An arginine on a helix, close to an aspartate and a patch of nonpolar side chains, gives this site its character. The target is a nonstructural protein from Microviridae sp., possibly just one domain of it, and the binder is a 126-residue nanobody. Every structure and outcome here was computed, and none was tested at the bench.

Target sequence: MIFKIFSVYDQKAECYLPPFYLPNRNVAVRTFQDSVNNPSHAFNHHPGDYVLVELGEFDDNSASFDIYPALKSLGTAFEYITKEGQPHESQ

Starting nanobody: DVQLVESGGGLVQAGGSLRVSCAASGRTSSIIFMGWFRQAPGKEREFVAAIFWSDGGTYYADSVKGRFTISRDSAKNTVYLQMNSLKPEDTAVYYCAAPSLSTDPSTGITEYQQYWGQGTQVTVSS

Backbone model:
Amino acid sequence: MIFKIFSVYDQKAECYLPPFYLPNRNVAVRTFQDSVNNPSHAFNHHPGDYVLVELGEFDDNSASFDIYPALKSLGTAFEYITKEGQPHESQ
Amino acid sequence: DVQLVESGGGLVQAGGSLRVSCAASGRTSSIIFMGWFRQAPGKEREFVAAIFWSDGGTYYADSVKGRFTISRDSAKNTVYLQMNSLKPEDTAVYYCAAPSLSTDPSTGITEYQQYWGQGTQVTVSS
Repeated sequence: MIFKIFSVYDQKAECYLPPFYLPNRNVAVRTFQDSVNNPSHAFNHHPGDYVLVELGEFDDNSASFDIYPALKSLGTAFEYITKEGQPHESQ
Repeated sequence: DVQLVESGGGLVQAGGSLRVSCAASGRTSSIIFMGWFRQAPGKEREFVAAIFWSDGGTYYADSVKGRFTISRDSAKNTVYLQMNSLKPEDTAVYYCAAPSLSTDPSTGITEYQQYWGQGTQVTVSS
């Protein structure tokens, strides 16, 4: 299948975390959002410092990478903080 | 570390129903979502469904929407996939997967890790 490739930019450390592969952008956004809203995870403490980015695609059938000419910012962790428990899938 | 064990696979006739389950053990508090992927012989792997641990939010592939329902039992750290109106094209090995977020205390590196089960065979006969 074609996986989407994501990373998180740490603005304070000025580096990208190890990339990760998920089936689509919607699942990736929810994965990041849940990480941000978990007090035991690093992203919760300074959410303005972390940016979710999409880098490209990986085909697990051919081991081929298709990297975007420019990464796509999907926003900071601050944009994904849930204050009132809104259901994320419904939105 | 997280360990995932699938069960409930088997042989079923077209139009029938089957429920598969995935039990998680180990560091289950780090799990973000649990989901299902499938692969038939000679075909590419396919995303099926996911359920998020925080609020029970669900996602489905278009090919299974309206026929499959993912659910969880948080007390048992178990996820279920109820498969209704089964078709021969649903025949595959069904894999459970769970991403987690962790920070290595020796390096300080934070990363997402994906854990996989061994799979359970679902066969739909015509």

Numbering runs sequentially along each chain rather than following an antibody scheme, and mutations always refer to the binder. In the starting model, CDR2 lay against the target helix carrying that arginine, R30. CDR3 reached the target's F20 and F43, while the framework met its N-terminus. The starting design served as the first running best.

D55A, compared with the running best, was predicted to reduce affinity sharply. In CDR2, D55 had formed a salt bridge with the target's R30. Alanine has neither the charge nor the reach for that, which may be why the variant could not be placed reliably on the target.

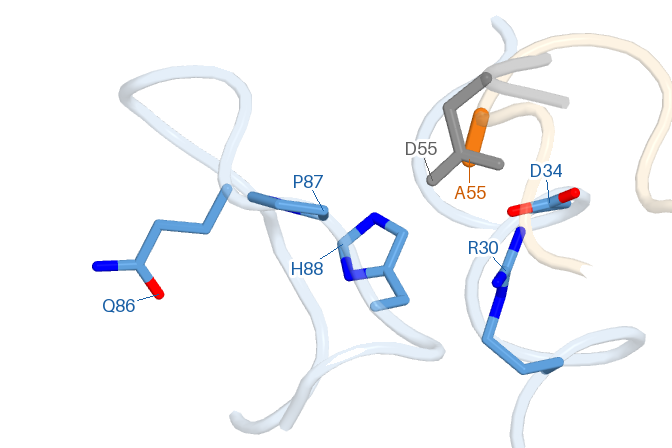
D55A laid onto the earlier design's pose near target R30 and D34, with the old side chain gray, the new one orange and target residues blue. Dashes in these pictures mark polar contacts in a single prediction; the description keeps to bonds found in a majority of the models.

For I32K/T58N, the computed verdict was a badly impaired binder. I32 in CDR1 had rested against the target's T31, while T58 in CDR2 had no consistent partner. No dependable binding mode emerged. Putting a charge at a nonpolar contact could be costly, but the two mutations were not tested separately.

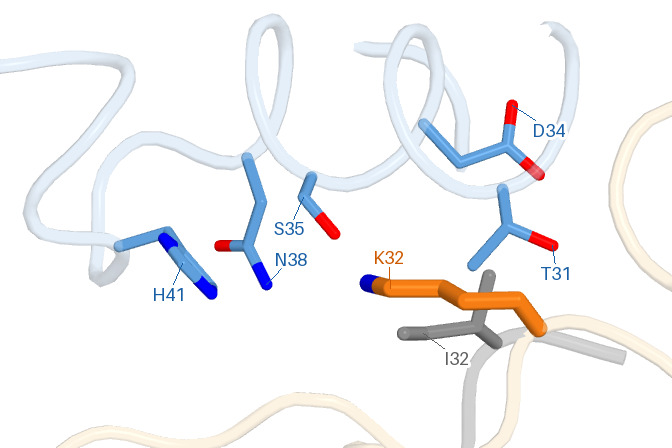
I32K with target T31, D34 and S35.

Here was the deal with S54G: it was expected to bind far worse. The serine in CDR2 had hydrogen-bonded to the target's D34, and without it the docking became uncertain. Glycine removes the hydroxyl and loosens the backbone, and either could have mattered.

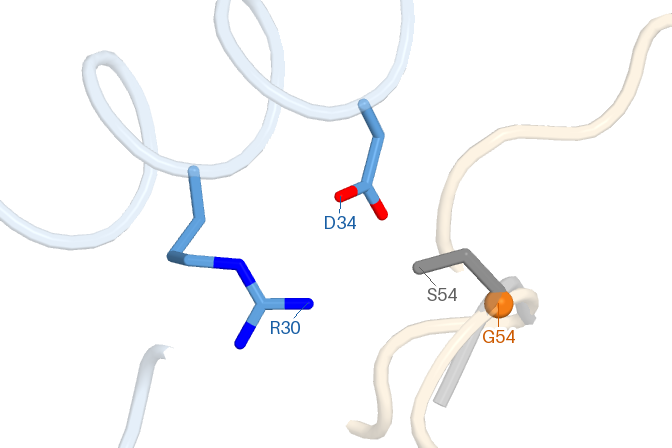
S54G laid onto the earlier design's pose, with target R30 and D34.

I32L/S54L was also predicted to cut affinity steeply, and its position on the target was unresolved. Leucine reshaped the side chain that had met the target's T31 and replaced the hydroxyl that had bonded to D34. A greasy group is a poor partner for a carboxylate, though I32L may have shared the blame.

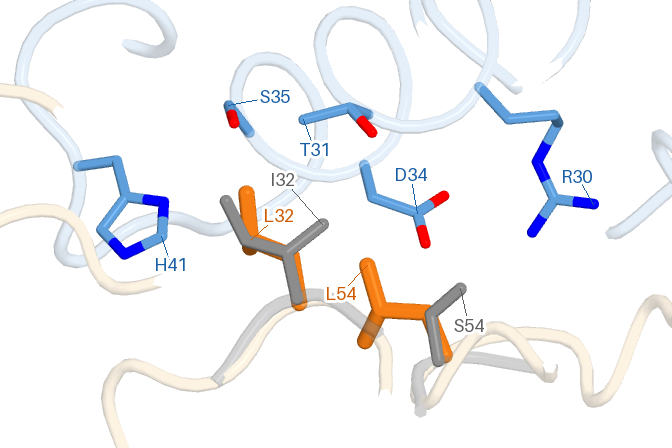
I32L/S54L laid onto the earlier design's pose, near target T31 and D34.

The modelled verdict on G57Y/L101F was an impaired binder. In CDR2, tyrosine lay against the target's R30, which glycine had only grazed. In CDR3, phenylalanine kept leucine's contacts with target H41 and F43, added V8, L17, F20 and S35, and made a backbone hydrogen bond to H41.

Elsewhere, the binder's Y59 gained a hydrogen bond to R30, but its Y112 lost target T31, its I109 lost target P18, and its D55 ended up near the like-charged target D34. The larger rings may have disturbed their neighbors more than their new contacts were worth.

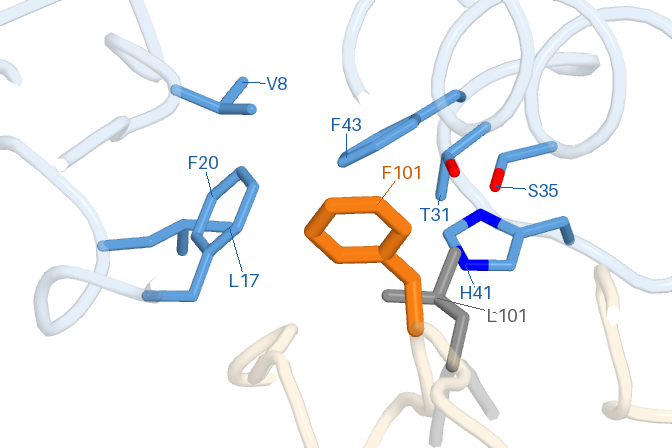
L101F among target V8, L17, F20, S35, H41 and F43.

With Y59D, the prediction was weaker binding, with no trustworthy placement. The CDR2 tyrosine had covered the target's N26, V27 and R30. An aspartate might seem a natural match for a nearby arginine, but it probably could not replace the ring's broad surface.

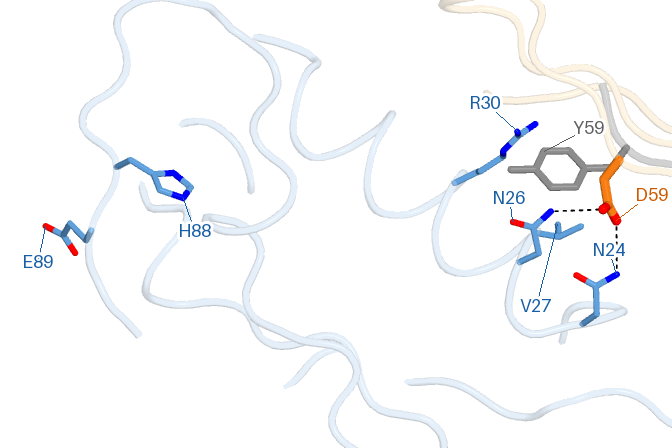
Y59D with target N26, V27 and R30.

F52N was predicted to lower affinity drastically. This CDR2 phenylalanine had spanned V27, R30 and T31 on the target helix, and the variant found no convincing fit. A small polar amide would probably leave much of that face uncovered.

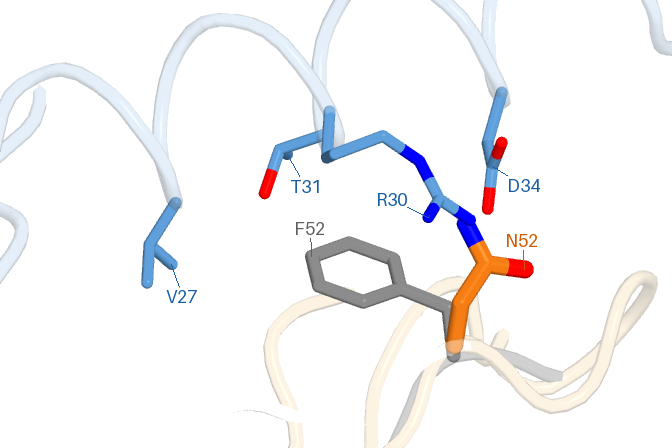
F52N laid onto the earlier design's pose, with target V27, R30 and T31.

D55E/Y112F drew a computed verdict of severely impaired, and its orientation was uncertain. Glutamate lengthened the acid that had paired with the target's R30. In CDR3, Y112 had nestled among target F20, T31, S35 and F43, and phenylalanine lacks the hydroxyl suited to its hydrogen bond with S35. Both mutations look conservative, and either could have been responsible.

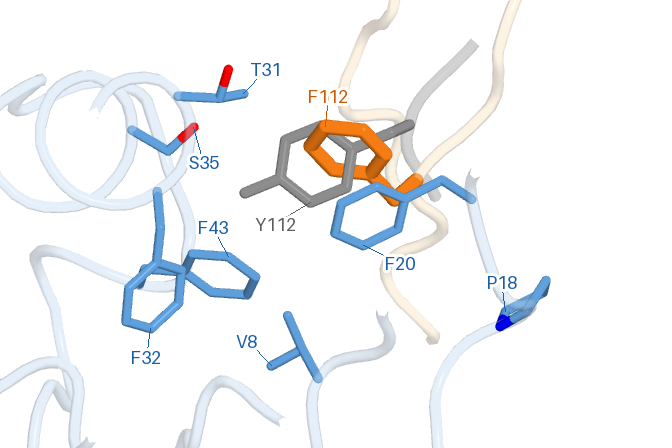
Y112F among target F20, T31, S35 and F43.

As for G57P/T58S, it was expected to bind much worse and could not be docked with confidence. G57 had only brushed the target's R30 and T58 had no regular contact, so lost contacts explain little. Proline may have distorted the CDR2 backbone.

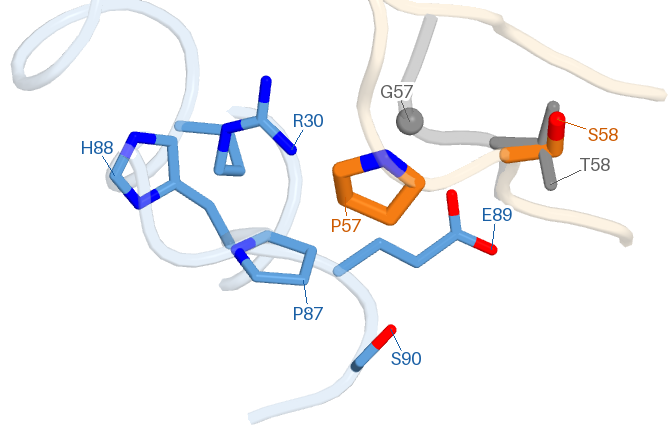
G57P/T58S laid onto the earlier design's pose, near target R30.

T110I was predicted to reduce affinity, leaving the binding mode in doubt. The CDR3 threonine had touched the target's L17 and F43. Isoleucine would seem to suit such nonpolar neighbors, so those contacts do not explain the result.

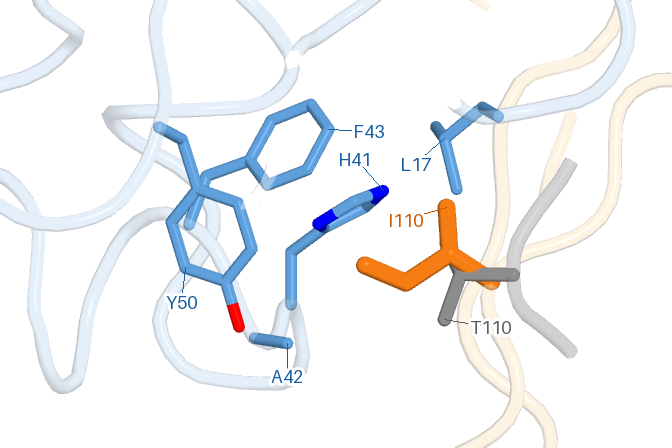
T110I with target L17, H41, A42 and F43.

The verdict on P99F was an improved binder, as modelled. Proline in CDR3 had made no lasting contact, whereas phenylalanine reached the target's F20, L22 and T31. The ring apparently filled an unused, largely hydrophobic spot without displacing other contacts. This variant became the running best.

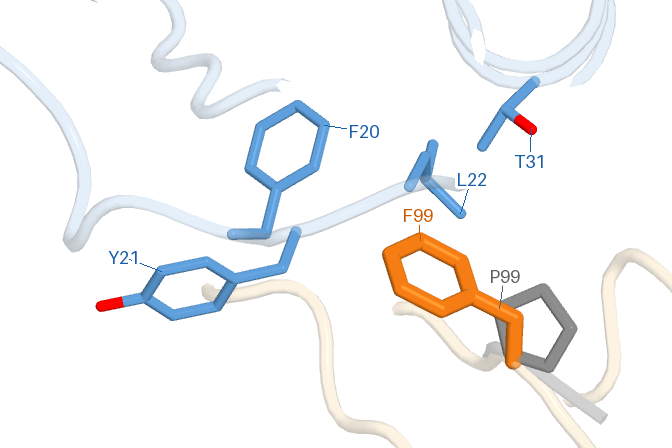
P99F with target F20, L22 and T31.

The story with S30T was that it was expected to bind about the same. The CDR1 serine had no steady partner, and threonine only skimmed the target's H41. An extra methyl at the rim seemed to matter little, and the mutation was not kept.

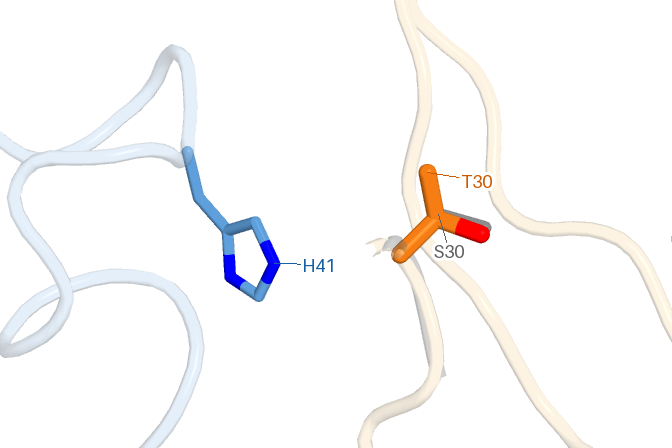
S30T beside target H41.

T110E, set against the running best, was predicted to enhance affinity. Glutamate gave up threonine's contact with target L17 but kept F43, leaned against H41, and hydrogen-bonded to both H41 and the backbone of A42. The binder's L101 also picked up target S35. A side chain that could accept these hydrogen bonds apparently served better than a purely nonpolar one such as isoleucine. T110E joined P99F in the running best.

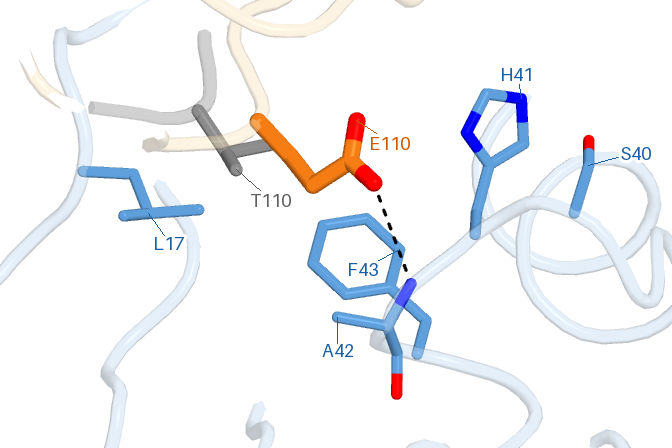
T110E with target L17, H41, A42 and F43.

For Y59H/E110Q, the computed verdict was a heavily impaired binder. Histidine held on to the target's V27 but lost N26 and R30. Glutamine still touched target A42 and F43 but made neither of glutamate's hydrogen bonds, and the binder's L101 lost target S35. Both patches were thinned at once, so the cost cannot be divided between them.

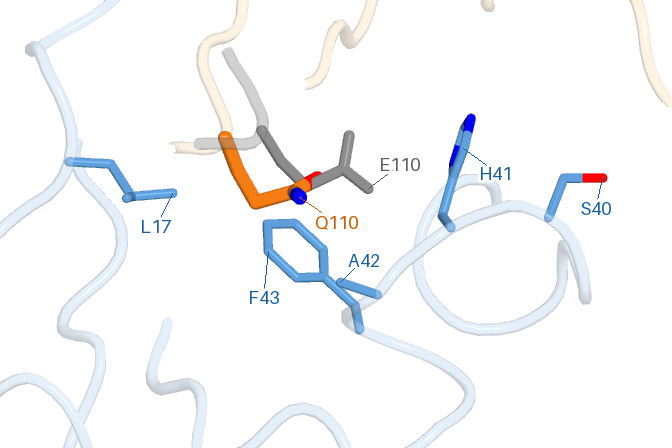
E110Q with target H41, A42 and F43.

L101R, by the prediction, bound worse. Arginine traded leucine's snug contacts with target S35, H41 and F43 for hydrogen bonds to S35 and the backbone of T31. The whole pose shifted, and the framework lost contacts with target M1, F3 and N61, although the binder's F33 and F99 gained others. The long, charged side chain probably could not be accommodated in the original arrangement.

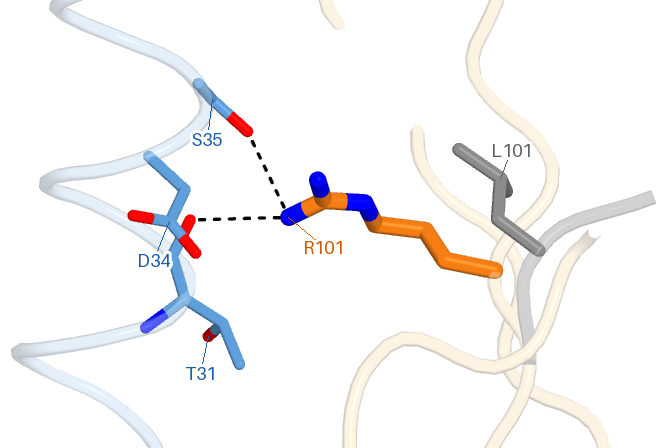
L101R with target T31, D34 and S35, with the old binder laid onto the new pose.

F33H/E111M was predicted to strengthen binding. In CDR1, phenylalanine had touched the target's L22 and V27, while histidine instead sat against T31 and hydrogen-bonded to it. In CDR3, methionine kept glutamate's contact with target P18, offering a less polar partner for the proline ring. Either mutation or both could have helped, and the pair was carried into the running best.

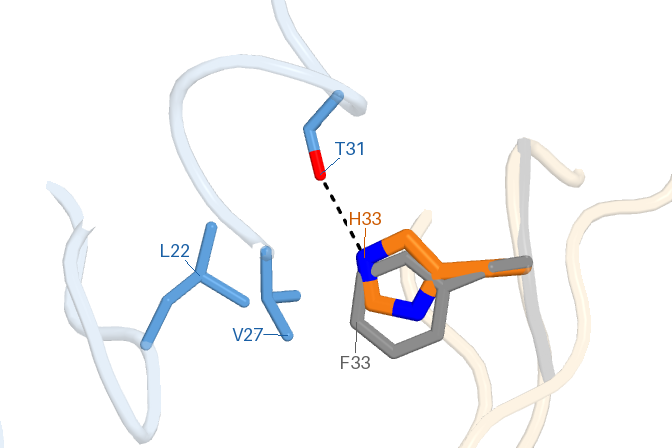
F33H with target L22, V27 and T31.

The modelled verdict on D55T/Y112W was a greatly impaired binder. Threonine lost the salt bridge and only grazed the target's R30 and D34. Tryptophan kept target F20 and F43 and added V8 and L17, but lost T31 and S35, hydrogen bond included. The extra nonpolar contact evidently did not make up for what the pair gave away.

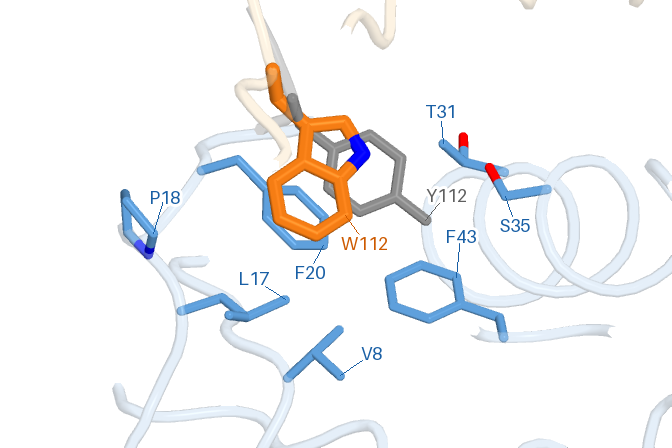
Y112W among target V8, L17, F20, S35 and F43.

Here was how S54P went: it was expected to bind far worse, with no reliable placement. Like glycine and leucine, proline has no side-chain donor for the target's D34. That shared lack suggests the serine's hydrogen bond mattered, though proline could also have strained the loop.

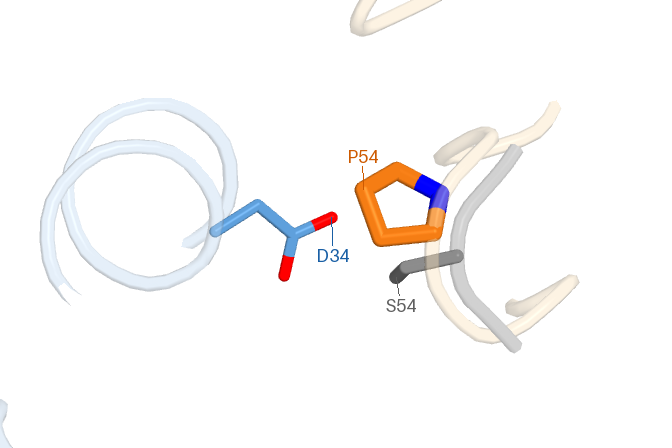
S54P laid onto the earlier design's pose, beside target D34.

Y112G was predicted to reduce affinity severely. Glycine kept only a faint touch on the target's F20, losing T31, S35 and F43. The binder's L101 gained contact with F20, and its E110 lost the hydrogen bond to target A42. This mutation stood alone, suggesting that the tyrosine both filled the pocket and supported the surrounding loop.

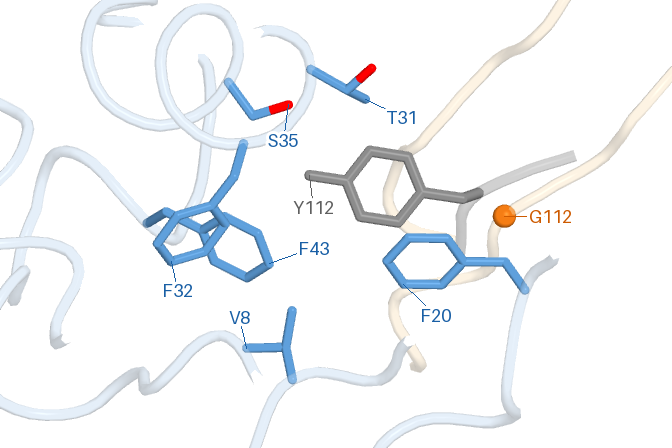
Y112G with target F20, T31, S35 and F43.

The best design overall carried F33H/P99F/T110E/E111M. It was predicted to bind far better than the start, and its interface was modelled with confidence.

Final nanobody: DVQLVESGGGLVQAGGSLRVSCAASGRTSSIIHMGWFRQAPGKEREFVAAIFWSDGGTYYADSVKGRFTISRDSAKNTVYLQMNSLKPEDTAVYYCAAFSLSTDPSTGIEMYQQYWGQGTQVTVSS

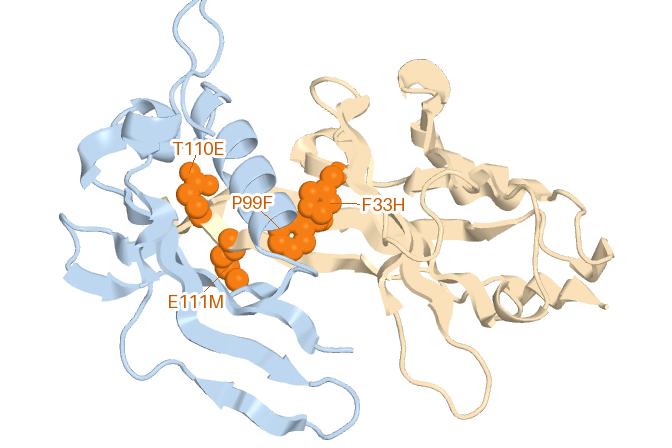
The final complex, with the target pale blue, the binder pale orange and the side chains that differ from the start as orange spheres.

Along the target's helix, the predictions favored keeping CDR2 as it began: aromatic rings at F52 and Y59 over target V27 and R30, a hydroxyl at S54 for target D34, and an acid at D55 for target R30. In CDR3 they favored phenylalanine at 99 against target F20 and L22, leucine at 101, glutamate at 110 for target H41 and A42, and tyrosine at 112 to combine packing with a hydrogen bond to target S35. Histidine at 33 and methionine at 111 were favored as a pair. The framework's F37, E44, R45 and F47 contributed contacts around target M1, P23 and D60 but were never varied.

The predictions argued against shrinking the aromatic anchors at 52, 59 and 112, removing the polar groups at 54 and 55, putting proline into CDR2, and placing arginine at 101 or isoleucine at 110. Added bulk was favored where it filled an empty spot and left the existing contacts intact.